User: Here are the two sequences. The target is an arsenate reductase from Actinomycetes, possibly just one domain of it:
Target: MEIWHNPRCSKSRAAKQRLDDEGVEYTERRYLDDAPTAEELDHVLTLLGKEPWEIARTKEPAYPKLLEQDRAKWIAHMVANPSLIERPIIIDGDSAHIER
The binder is a nanobody, numbered sequentially along the chain:
Starting binder: QVQLVESGGGLVQVGGSLRLSCVVSGSVSNIILVGWYRQAPGKRREMVADILAPDYLDYAGSVKGRFTISRDNAKKTSYLQMNNVKPEDTGVYYCRLLTEDDYWGQGTQVTVSS

Co-folded model of the target and the binder:
Amino acid sequence: MEIWHNPRCSKSRAAKQRLDDEGVEYTERRYLDDAPTAEELDHVLTLLGKEPWEIARTKEPAYPKLLEQDRAKWIAHMVANPSLIERPIIIDGDSAHIER
Amino acid sequence: QVQLVESGGGLVQVGGSLRLSCVVSGSVSNIILVGWYRQAPGKRREMVADILAPDYLDYAGSVKGRFTISRDNAKKTSYLQMNNVKPEDTGVYYCRLLTEDDYWGQGTQVTVSS
């Protein structure tokens, strides 16, 4: 199990606390400092069943409001600007969800 | 104010080569995409080539292997190298700069003759 964590985000802190309380063994990914590759983000989006624009944080300065909805281009932009990625993401084997 | 000026268009023979340039004047920041688009008569404007930061390159299938997009950040210039041109490459070519705003050049005509 892996959590894509932002310690400055209250929802991300709450999700980490839930995993700690449940005694779950997990890896913490500080995705703002250790950005995913395009391949990693594509895989996680596939597990979420979502397109990249569905999980992009719309209020971020890097939000590409005029970029056409092209999966590969949005992934390229989001890995270059990882603050765009909605958090936290819980990845458990062949499943994933955004916990809000 | 930001302006994009294309140059290098003109008449080129089938199988020939042409290099388009786009110079950006003014101050820009937070560049998302630099691209080249084209519009043939009676058709919609279509993507030819895009660069996204840091190193993502995309090409229309019809130009892949024949056209190359590049940029020179020091000169604030992007290039489209057009090789082995075909009649279907005829059209007006526009450079694009996407930031928070979407900037387009006025276009340069490319005409491929047999």
Where does it sit?

Expert: On a helix and the loop before it. The loop offers Glu60 to Glu68, including the greasy Pro64, Leu66 and Leu67; the helix offers Ala72, Lys73, Ala76, His77, Val79 and Ala80. From the binder, Ile32 (CDR1) rests on the target's Pro64 and His77. In CDR2, Asp50 and Asp58 pair with Lys73, while Leu52 and Tyr56 lie along the helix. In CDR3, Arg96 pairs with Glu68 and Leu98 covers Leu66 and Leu67. All of this, structures and binding changes alike, is a model's prediction; none of it has been observed in an experiment.

User: Take I32V first. Ile32 touches Pro64 and His77. If this mutation went into the binder, would the complex be more or less stable?

Expert: Less stable, by prediction, so the parent sequence stays as it is. Val32 still touches Pro64 and His77 and adds Leu67, but Asp50 loses its packing on Lys73. The smaller side chain may fill the site less well.

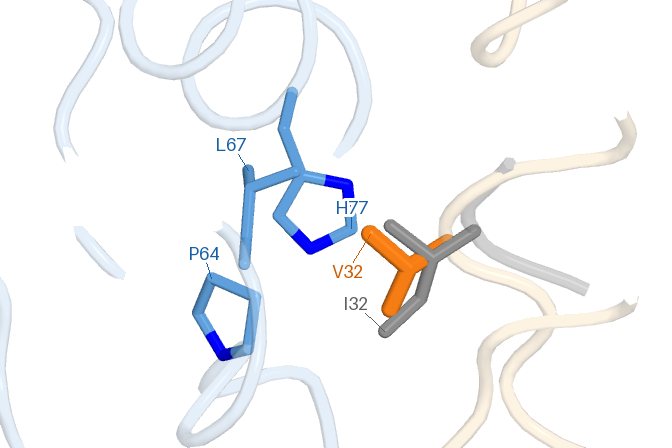
I32V beside the target's Pro64, Leu67 and His77, with the old side chain gray, the new one orange and target residues blue. In every panel, a dashed line is a polar contact in that particular model; a bond that most other predictions lack is treated as absent in the text.

User: Asp102, in CDR3, only grazes Leu66. Is it true that D102L would leave binding unaffected?

Expert: No, predicted binding would drop sharply, and the parent sequence is kept. The model finds no dependable placement for this design. Leucine removes a negative charge, but Asp102's slight contact doesn't explain so large a loss.

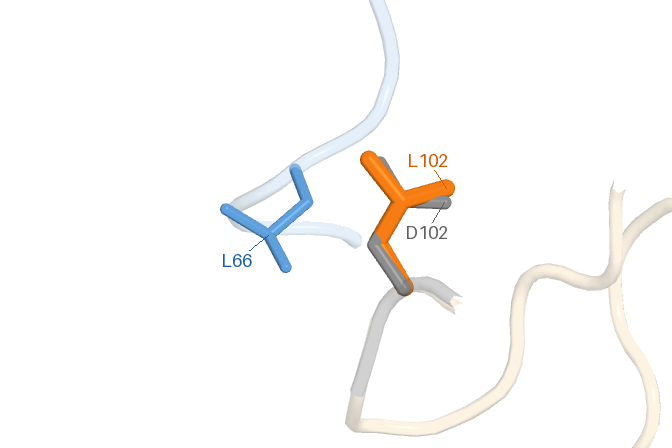
D102L laid onto the parent's pose, near the target's Leu66.

User: Now two CDR2 mutations together, L52M and Y56F. Leu52 packs against Leu67 and Lys73; Tyr56 covers Ala72, Lys73 and Ala76. Do they improve, impair or maintain binding?

Expert: They likely improve it, and both enter the parent sequence. Met52 keeps Lys73 and exchanges Leu67 for His77, while Phe56 holds all three of the old residue's contacts. Losing tyrosine's polar hydroxyl may suit this mostly greasy patch, but the pair can't be separated.

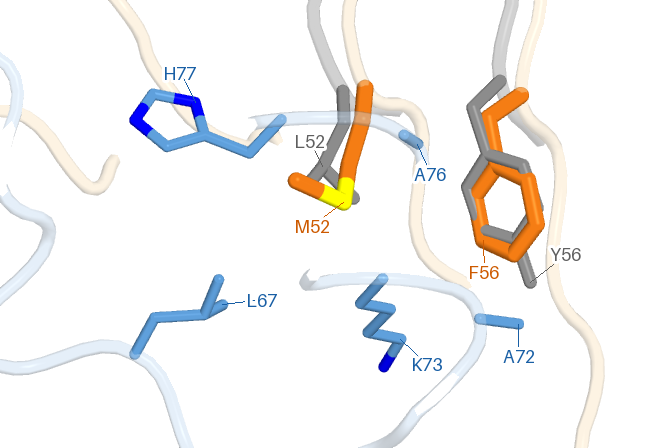
L52M and Y56F over the target's Leu67, Ala72, Lys73, Ala76 and His77.

User: Asp50 forms a salt bridge with the target's Lys73. With D50E, is the complex more or less stable?

Expert: More stable, according to the model, and Glu50 is carried forward. It keeps the salt bridge, though it also sits near the like-charged Glu68. Around it, Ile32 gains Leu67, Leu33 gains Lys73 and Pro54 gains Val79, while Asp58 lets go of Lys73. The longer acid probably allows a better overall fit.

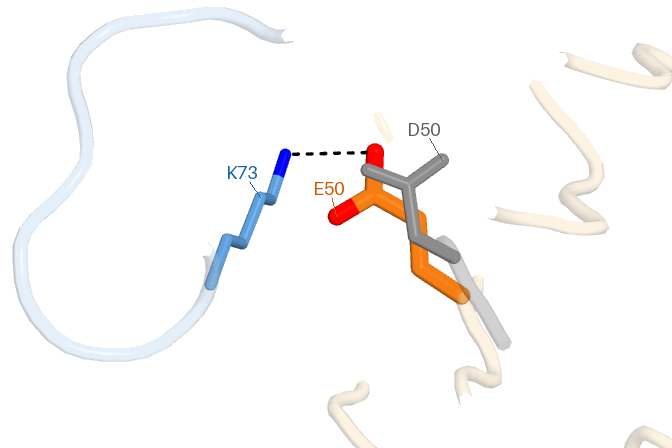
D50E facing the target's Lys73.

User: I32V again, now with E100R. Ile32 touches Pro64, Leu67 and His77; Glu100 barely meets Leu66. Is it true that binding would be unaffected?

Expert: Yes, essentially unaffected in the prediction, so the parent sequence doesn't change. Val32 keeps all three contacts. Arg100 lies near Lys65, a like charge, and Arg96 loses its salt bridge with Glu68, but Asn30 gains Pro61 and Ala62. These gains and losses may roughly cancel.

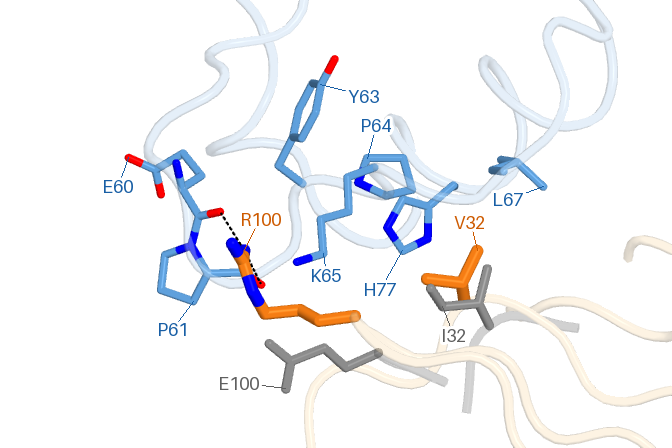
I32V and E100R near the target's Glu60, Pro61, Tyr63, Pro64, Lys65, Leu67 and His77.

User: What about P54L with E100R? Pro54 packs on Val79, and Glu100 is still at the edge by Leu66. Estimate the effect.

Expert: It likely impairs binding, and neither mutation is kept. Leu54 moves to Ala80, and Arg100 packs on Pro61 and hydrogen-bonds to its backbone. Meanwhile Leu33 loses Lys73 and Met52 loses Leu67. Those losses may outweigh the new contacts.

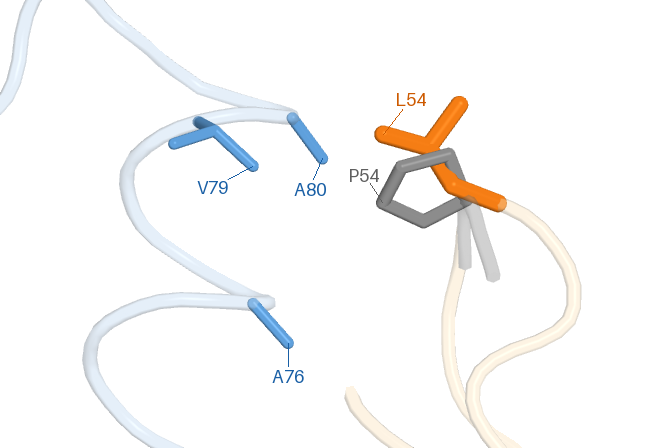
P54L near the target's Ala76, Val79 and Ala80.

User: Suppose four go in at once: I32V, P54L, E100R and D102E. The old residues are Ile32 on Pro64, Leu67 and His77, Pro54 on Val79, and Glu100 and Asp102 both just brushing Leu66. More or less stable?

Expert: More stable, the model predicts, and all four join the parent sequence. Val32 keeps its contacts, Leu54 reaches Ala80, and Arg100 hydrogen-bonds to the backbone of Glu60 and Pro61. Asn30 gains Pro61 and Ala62, and Asp58 packs on Lys73 again. Glu102 lies near Glu68, a like charge that doesn't explain a gain. The first three mutations did no better in smaller groups, so the benefit may depend on the combination or on D102E; no design isolates it.

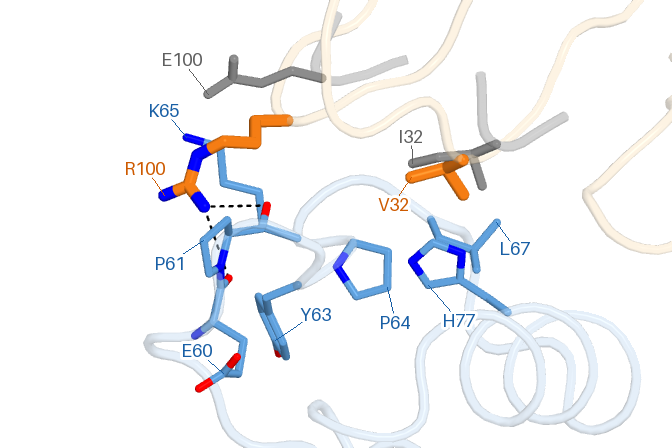
I32V and E100R near the target's Glu60, Pro61, Tyr63, Pro64, Lys65, Leu67 and His77.

User: Next, F56E, L98Y, R100D and E102N. Phe56 covers Ala72, Lys73 and Ala76, Leu98 covers Leu66 and Leu67, Arg100 holds the Glu60 and Pro61 backbone, and Glu102 sits by Glu68. Would binding be unaffected?

Expert: No, it would drop severely by prediction, and the parent sequence stands. No reliable pose emerges, so there are no new contacts to read. Asp100 would bring negative charge towards Glu60, a plausible cost, but four simultaneous mutations hide which matters most.

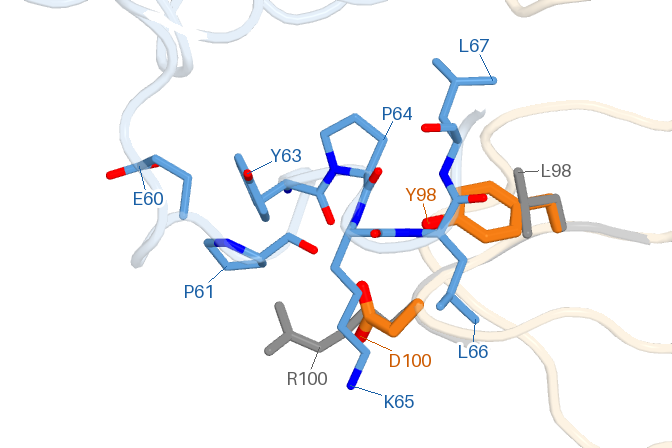
L98Y and R100D laid onto the parent's pose, near the target's Glu60, Pro61, Tyr63, Pro64, Lys65, Leu66 and Leu67.

User: E50Y with M52A, then. Glu50 has its salt bridge with Lys73, and Met52 packs on Lys73 and His77. Improve, impair or maintain?

Expert: Likely a severe impairment, so neither is adopted. The model can't place this design with confidence. Tyrosine lacks the negative charge that pairs with Lys73, and alanine offers far less surface than methionine; either could contribute.

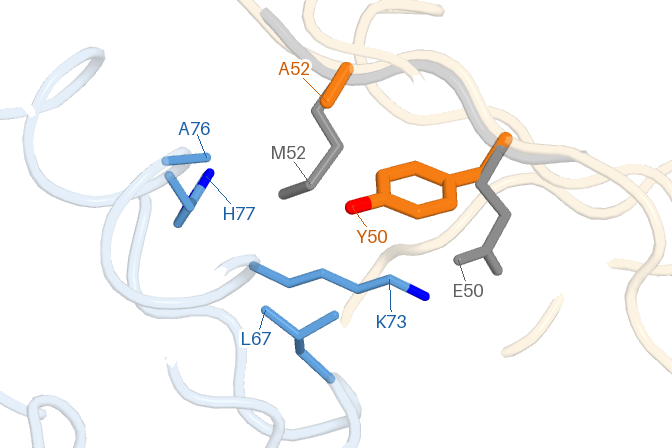
E50Y and M52A laid onto the parent's pose, near the target's Leu67, Lys73, Ala76 and His77.

User: How about L54R, F56I, R96N and L98I? Leu54 touches Ala80, Phe56 covers Ala72, Lys73 and Ala76, Arg96 pairs with Glu68, and Leu98 packs on Leu66 and Leu67. More or less stable?

Expert: Far less stable in the model, and the parent sequence is unchanged. The pose is again unreliable. Asparagine can't replace arginine's charge opposite Glu68, which may hurt, though the other three mutations could share the blame.

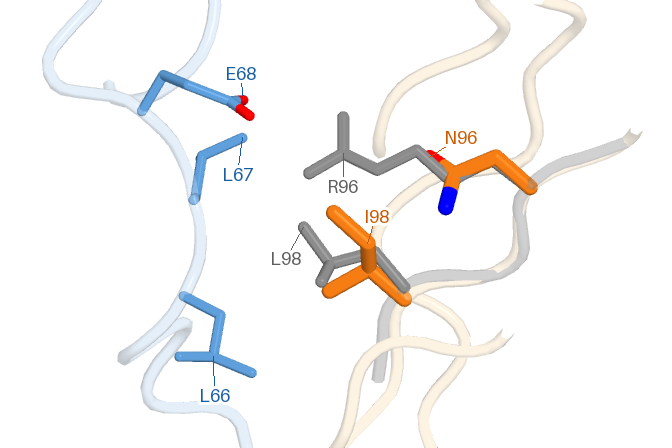
R96N and L98I laid onto the parent's pose, near the target's Leu66, Leu67 and Glu68.

User: F56Q and E102H: Phe56 has its three helix contacts, and Glu102 is close to Glu68. Is binding unaffected?

Expert: No, a steep drop is predicted, and both are left out. Gln56 only just meets Ala76. His102 packs on Leu66 and hydrogen-bonds to its backbone, but Met52 loses His77, Leu54 loses Ala80 and Arg96 drifts near the like-charged Lys73. Replacing a greasy ring with a polar chain is a likely part of the problem.

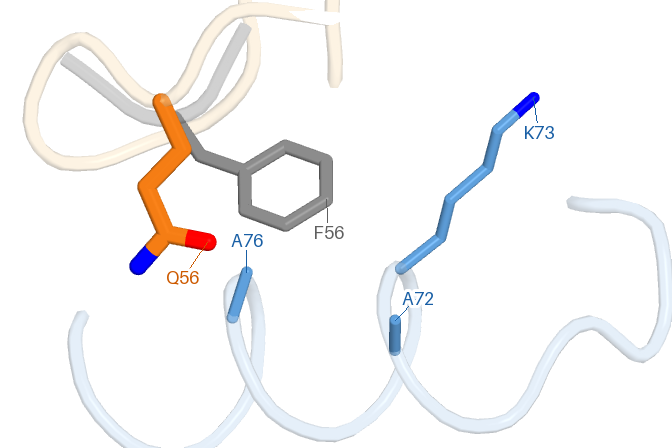
F56Q over the target's Ala72, Lys73 and Ala76.

User: Try I31G, V32A, F56W and L98F. Ile31 barely reaches His77, Val32 packs on Pro64, Leu67 and His77, Phe56 lies on Ala72, Lys73 and Ala76, and Leu98 covers Leu66 and Leu67. What's the estimate?

Expert: Likely a severe impairment; the parent sequence remains. Gly31 makes a backbone hydrogen bond to Asn81, but Ala32 only grazes His77 and Asn81. Trp56 keeps Lys73 and Ala76 without Ala72, and Phe98 trades Leu66 for Pro64. Asn30 also leaves Pro61 and Ala62. Shrinking residue 32 probably costs greasy contact, though its share is unknown.

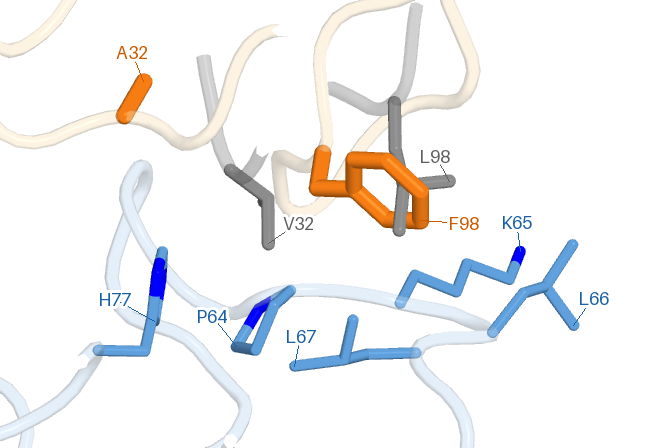
V32A and L98F near the target's Pro64, Lys65, Leu66, Leu67 and His77.

User: R100W alone. Arg100 hydrogen-bonds to the backbone of Glu60 and Pro61. More or less stable?

Expert: Less stable, by prediction, so Arg100 stays. Trp100 packs on Lys65 instead, and Asn30 loses Pro61 and Ala62. The bulky ring probably doesn't make up for the lost hydrogen bonds.

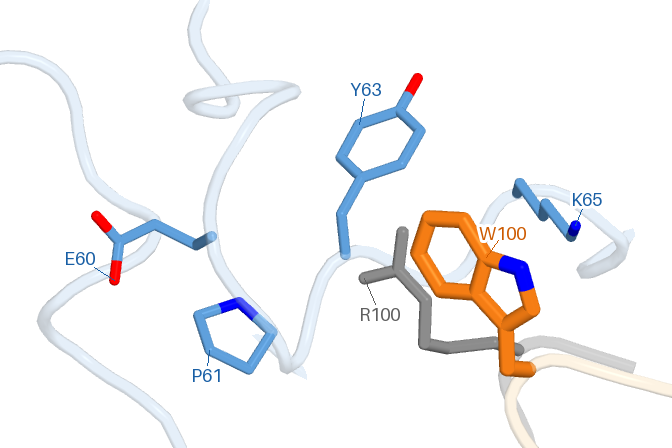
R100W near the target's Glu60, Pro61, Tyr63 and Lys65.

User: V32I with L98S. Val32 touches Pro64, Leu67 and His77; Leu98 packs on Leu66 and Leu67. Does binding hold?

Expert: No, it falls dramatically in the prediction, and neither mutation is taken up. No trustworthy pose appears. Serine is small and polar where leucine covers two greasy residues, so L98S is the likelier culprit; isoleucine at 32 is at home in earlier parents. Still, the two aren't tested apart here.

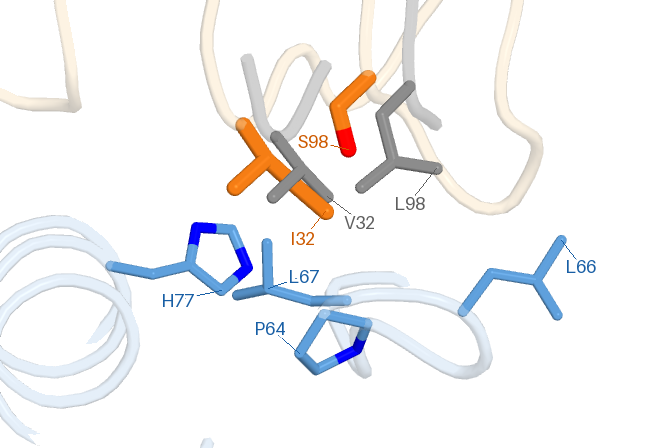
V32I and L98S near the target's Pro64, Leu66, Leu67 and His77.

User: M52Q and R96W: Met52 sits on Lys73 and His77, and Arg96 pairs with Glu68. Improve, impair or maintain?

Expert: Likely a severe impairment, and the parent sequence is retained. The modelled complex has no confident arrangement. Tryptophan carries no positive charge for Glu68, which may matter, but M52Q changes at the same time.

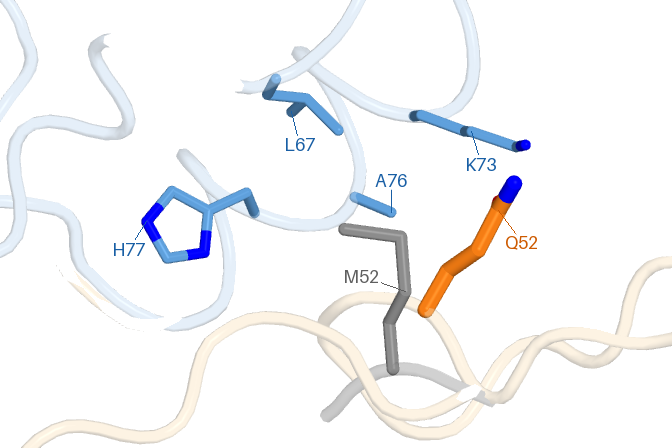
M52Q laid onto the parent's pose, near the target's Leu67, Lys73, Ala76 and His77.

User: R100Y and E102W, then. Arg100 holds the Glu60 and Pro61 backbone; Glu102 is near Glu68. More or less stable?

Expert: Much less stable, the model suggests, and both are dropped. Again the pose can't be trusted. Two charged side chains become aromatic ones, which may not suit this edge, but the contacts don't say which change does the damage.

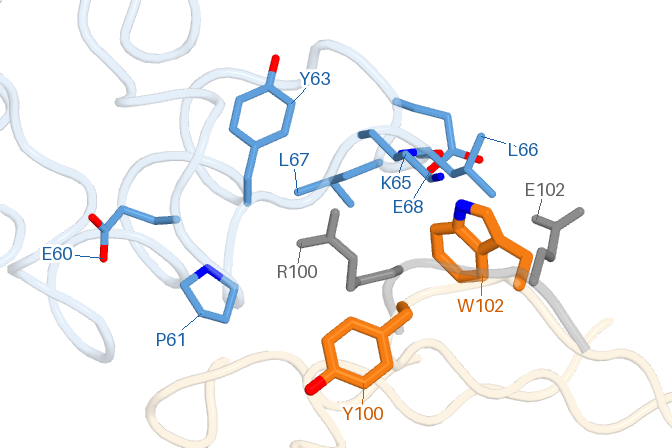
R100Y and E102W laid onto the parent's pose, near the target's Glu60, Pro61, Tyr63, Lys65, Leu66, Leu67 and Glu68.

User: Would E50P and F56W leave binding unaffected? Glu50 pairs with Lys73, and Phe56 covers Ala72, Lys73 and Ala76.

Expert: No, a very large drop is predicted, and the parent sequence keeps Glu50 and Phe56. The model offers no dependable pose. Proline can't form the salt bridge with Lys73, a probable cost, with F56W's share unresolved.

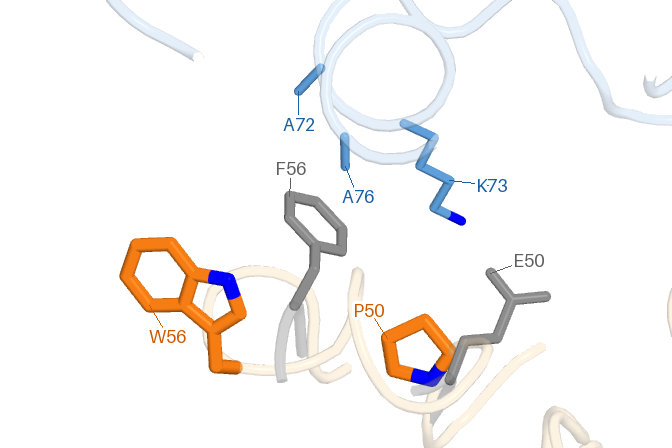
E50P and F56W laid onto the parent's pose, near the target's Ala72, Lys73 and Ala76.

User: V32G and L54H: Val32 packs on Pro64, Leu67 and His77, and Leu54 on Ala80. Your estimate?

Expert: Likely a severe impairment, so both are rejected. No reliable contacts remain to compare. Glycine has no side chain to cover the greasy patch, a likely loss, though L54H may add to it.

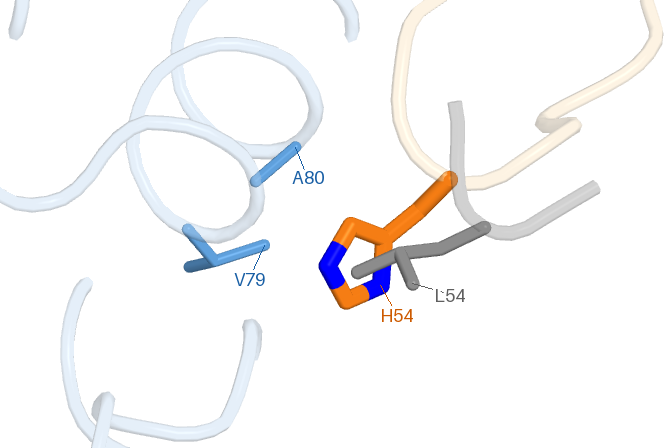
L54H near the target's Val79 and Ala80.

User: And N30G by itself? Asn30 touches Pro61 and Ala62. More or less stable?

Expert: About equally stable in the prediction, so the parent sequence stays put. Gly30 has no steady contact with the target, while Leu54 gains Val79. Asn30's contacts seem to contribute little.

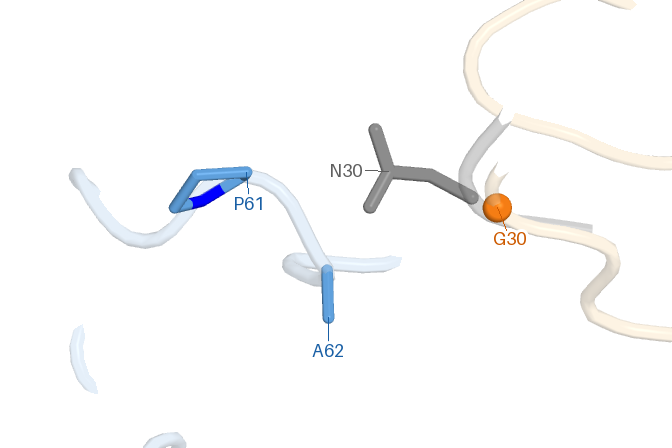
N30G near the target's Pro61 and Ala62.

User: So which design is best overall?

Expert: The parent sequence as it now stands, with I32V, D50E, L52M, P54L, Y56F, E100R and D102E. It is predicted to bind far better than the start, with a confident modelled interface.
Best design: QVQLVESGGGLVQVGGSLRLSCVVSGSVSNIVLVGWYRQAPGKRREMVAEIMALDFLDYAGSVKGRFTISRDNAKKTSYLQMNNVKPEDTGVYYCRLLTRDEYWGQGTQVTVSS

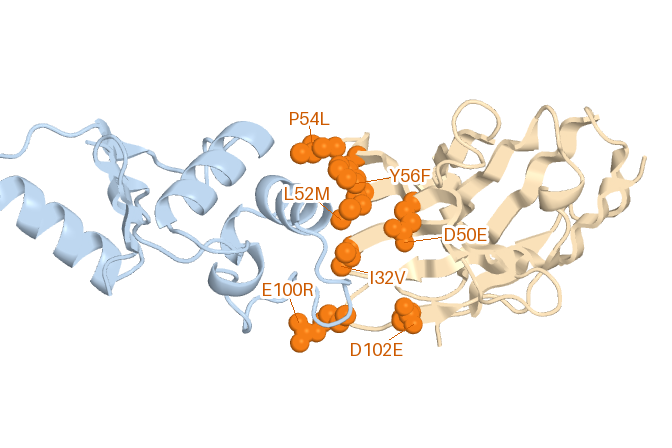
The whole complex, target pale blue and binder pale orange, with side chains that differ from the start as orange spheres.

User: What does this target want from a binder?

Expert: The predictions favor a greasy surface framed by matched charges. Lys73 wants an acid: Glu50 does better than Asp50, and Asp58 also pairs with it. Glu68 wants a positive partner, Arg96; both designs that replace it fare badly, though other mutations accompany each.

Between those charges, keep greasy side chains. Position 32 suits valine or isoleucine, depending on the background, while alanine and glycine appear only in poor designs. Met52 and Phe56 serve the helix, and Leu98 covers Leu66 and Leu67. Every replacement tried for these three in the later parent accompanies a severe loss, even greasy ones such as F56W and L98I, but always alongside other mutations. Leu54 works within the best combination, not in every setting.

At the edge, Arg100 suits the Glu60 and Pro61 backbone, and tryptophan there is worse on its own. Keep an acid at 102: D102L alone is very damaging, for reasons the contacts don't show. Position 30 looks freer, since glycine is tolerated. Above all, avoid giving up the charges facing Lys73 and Glu68, or putting small or polar side chains on the greasy patch.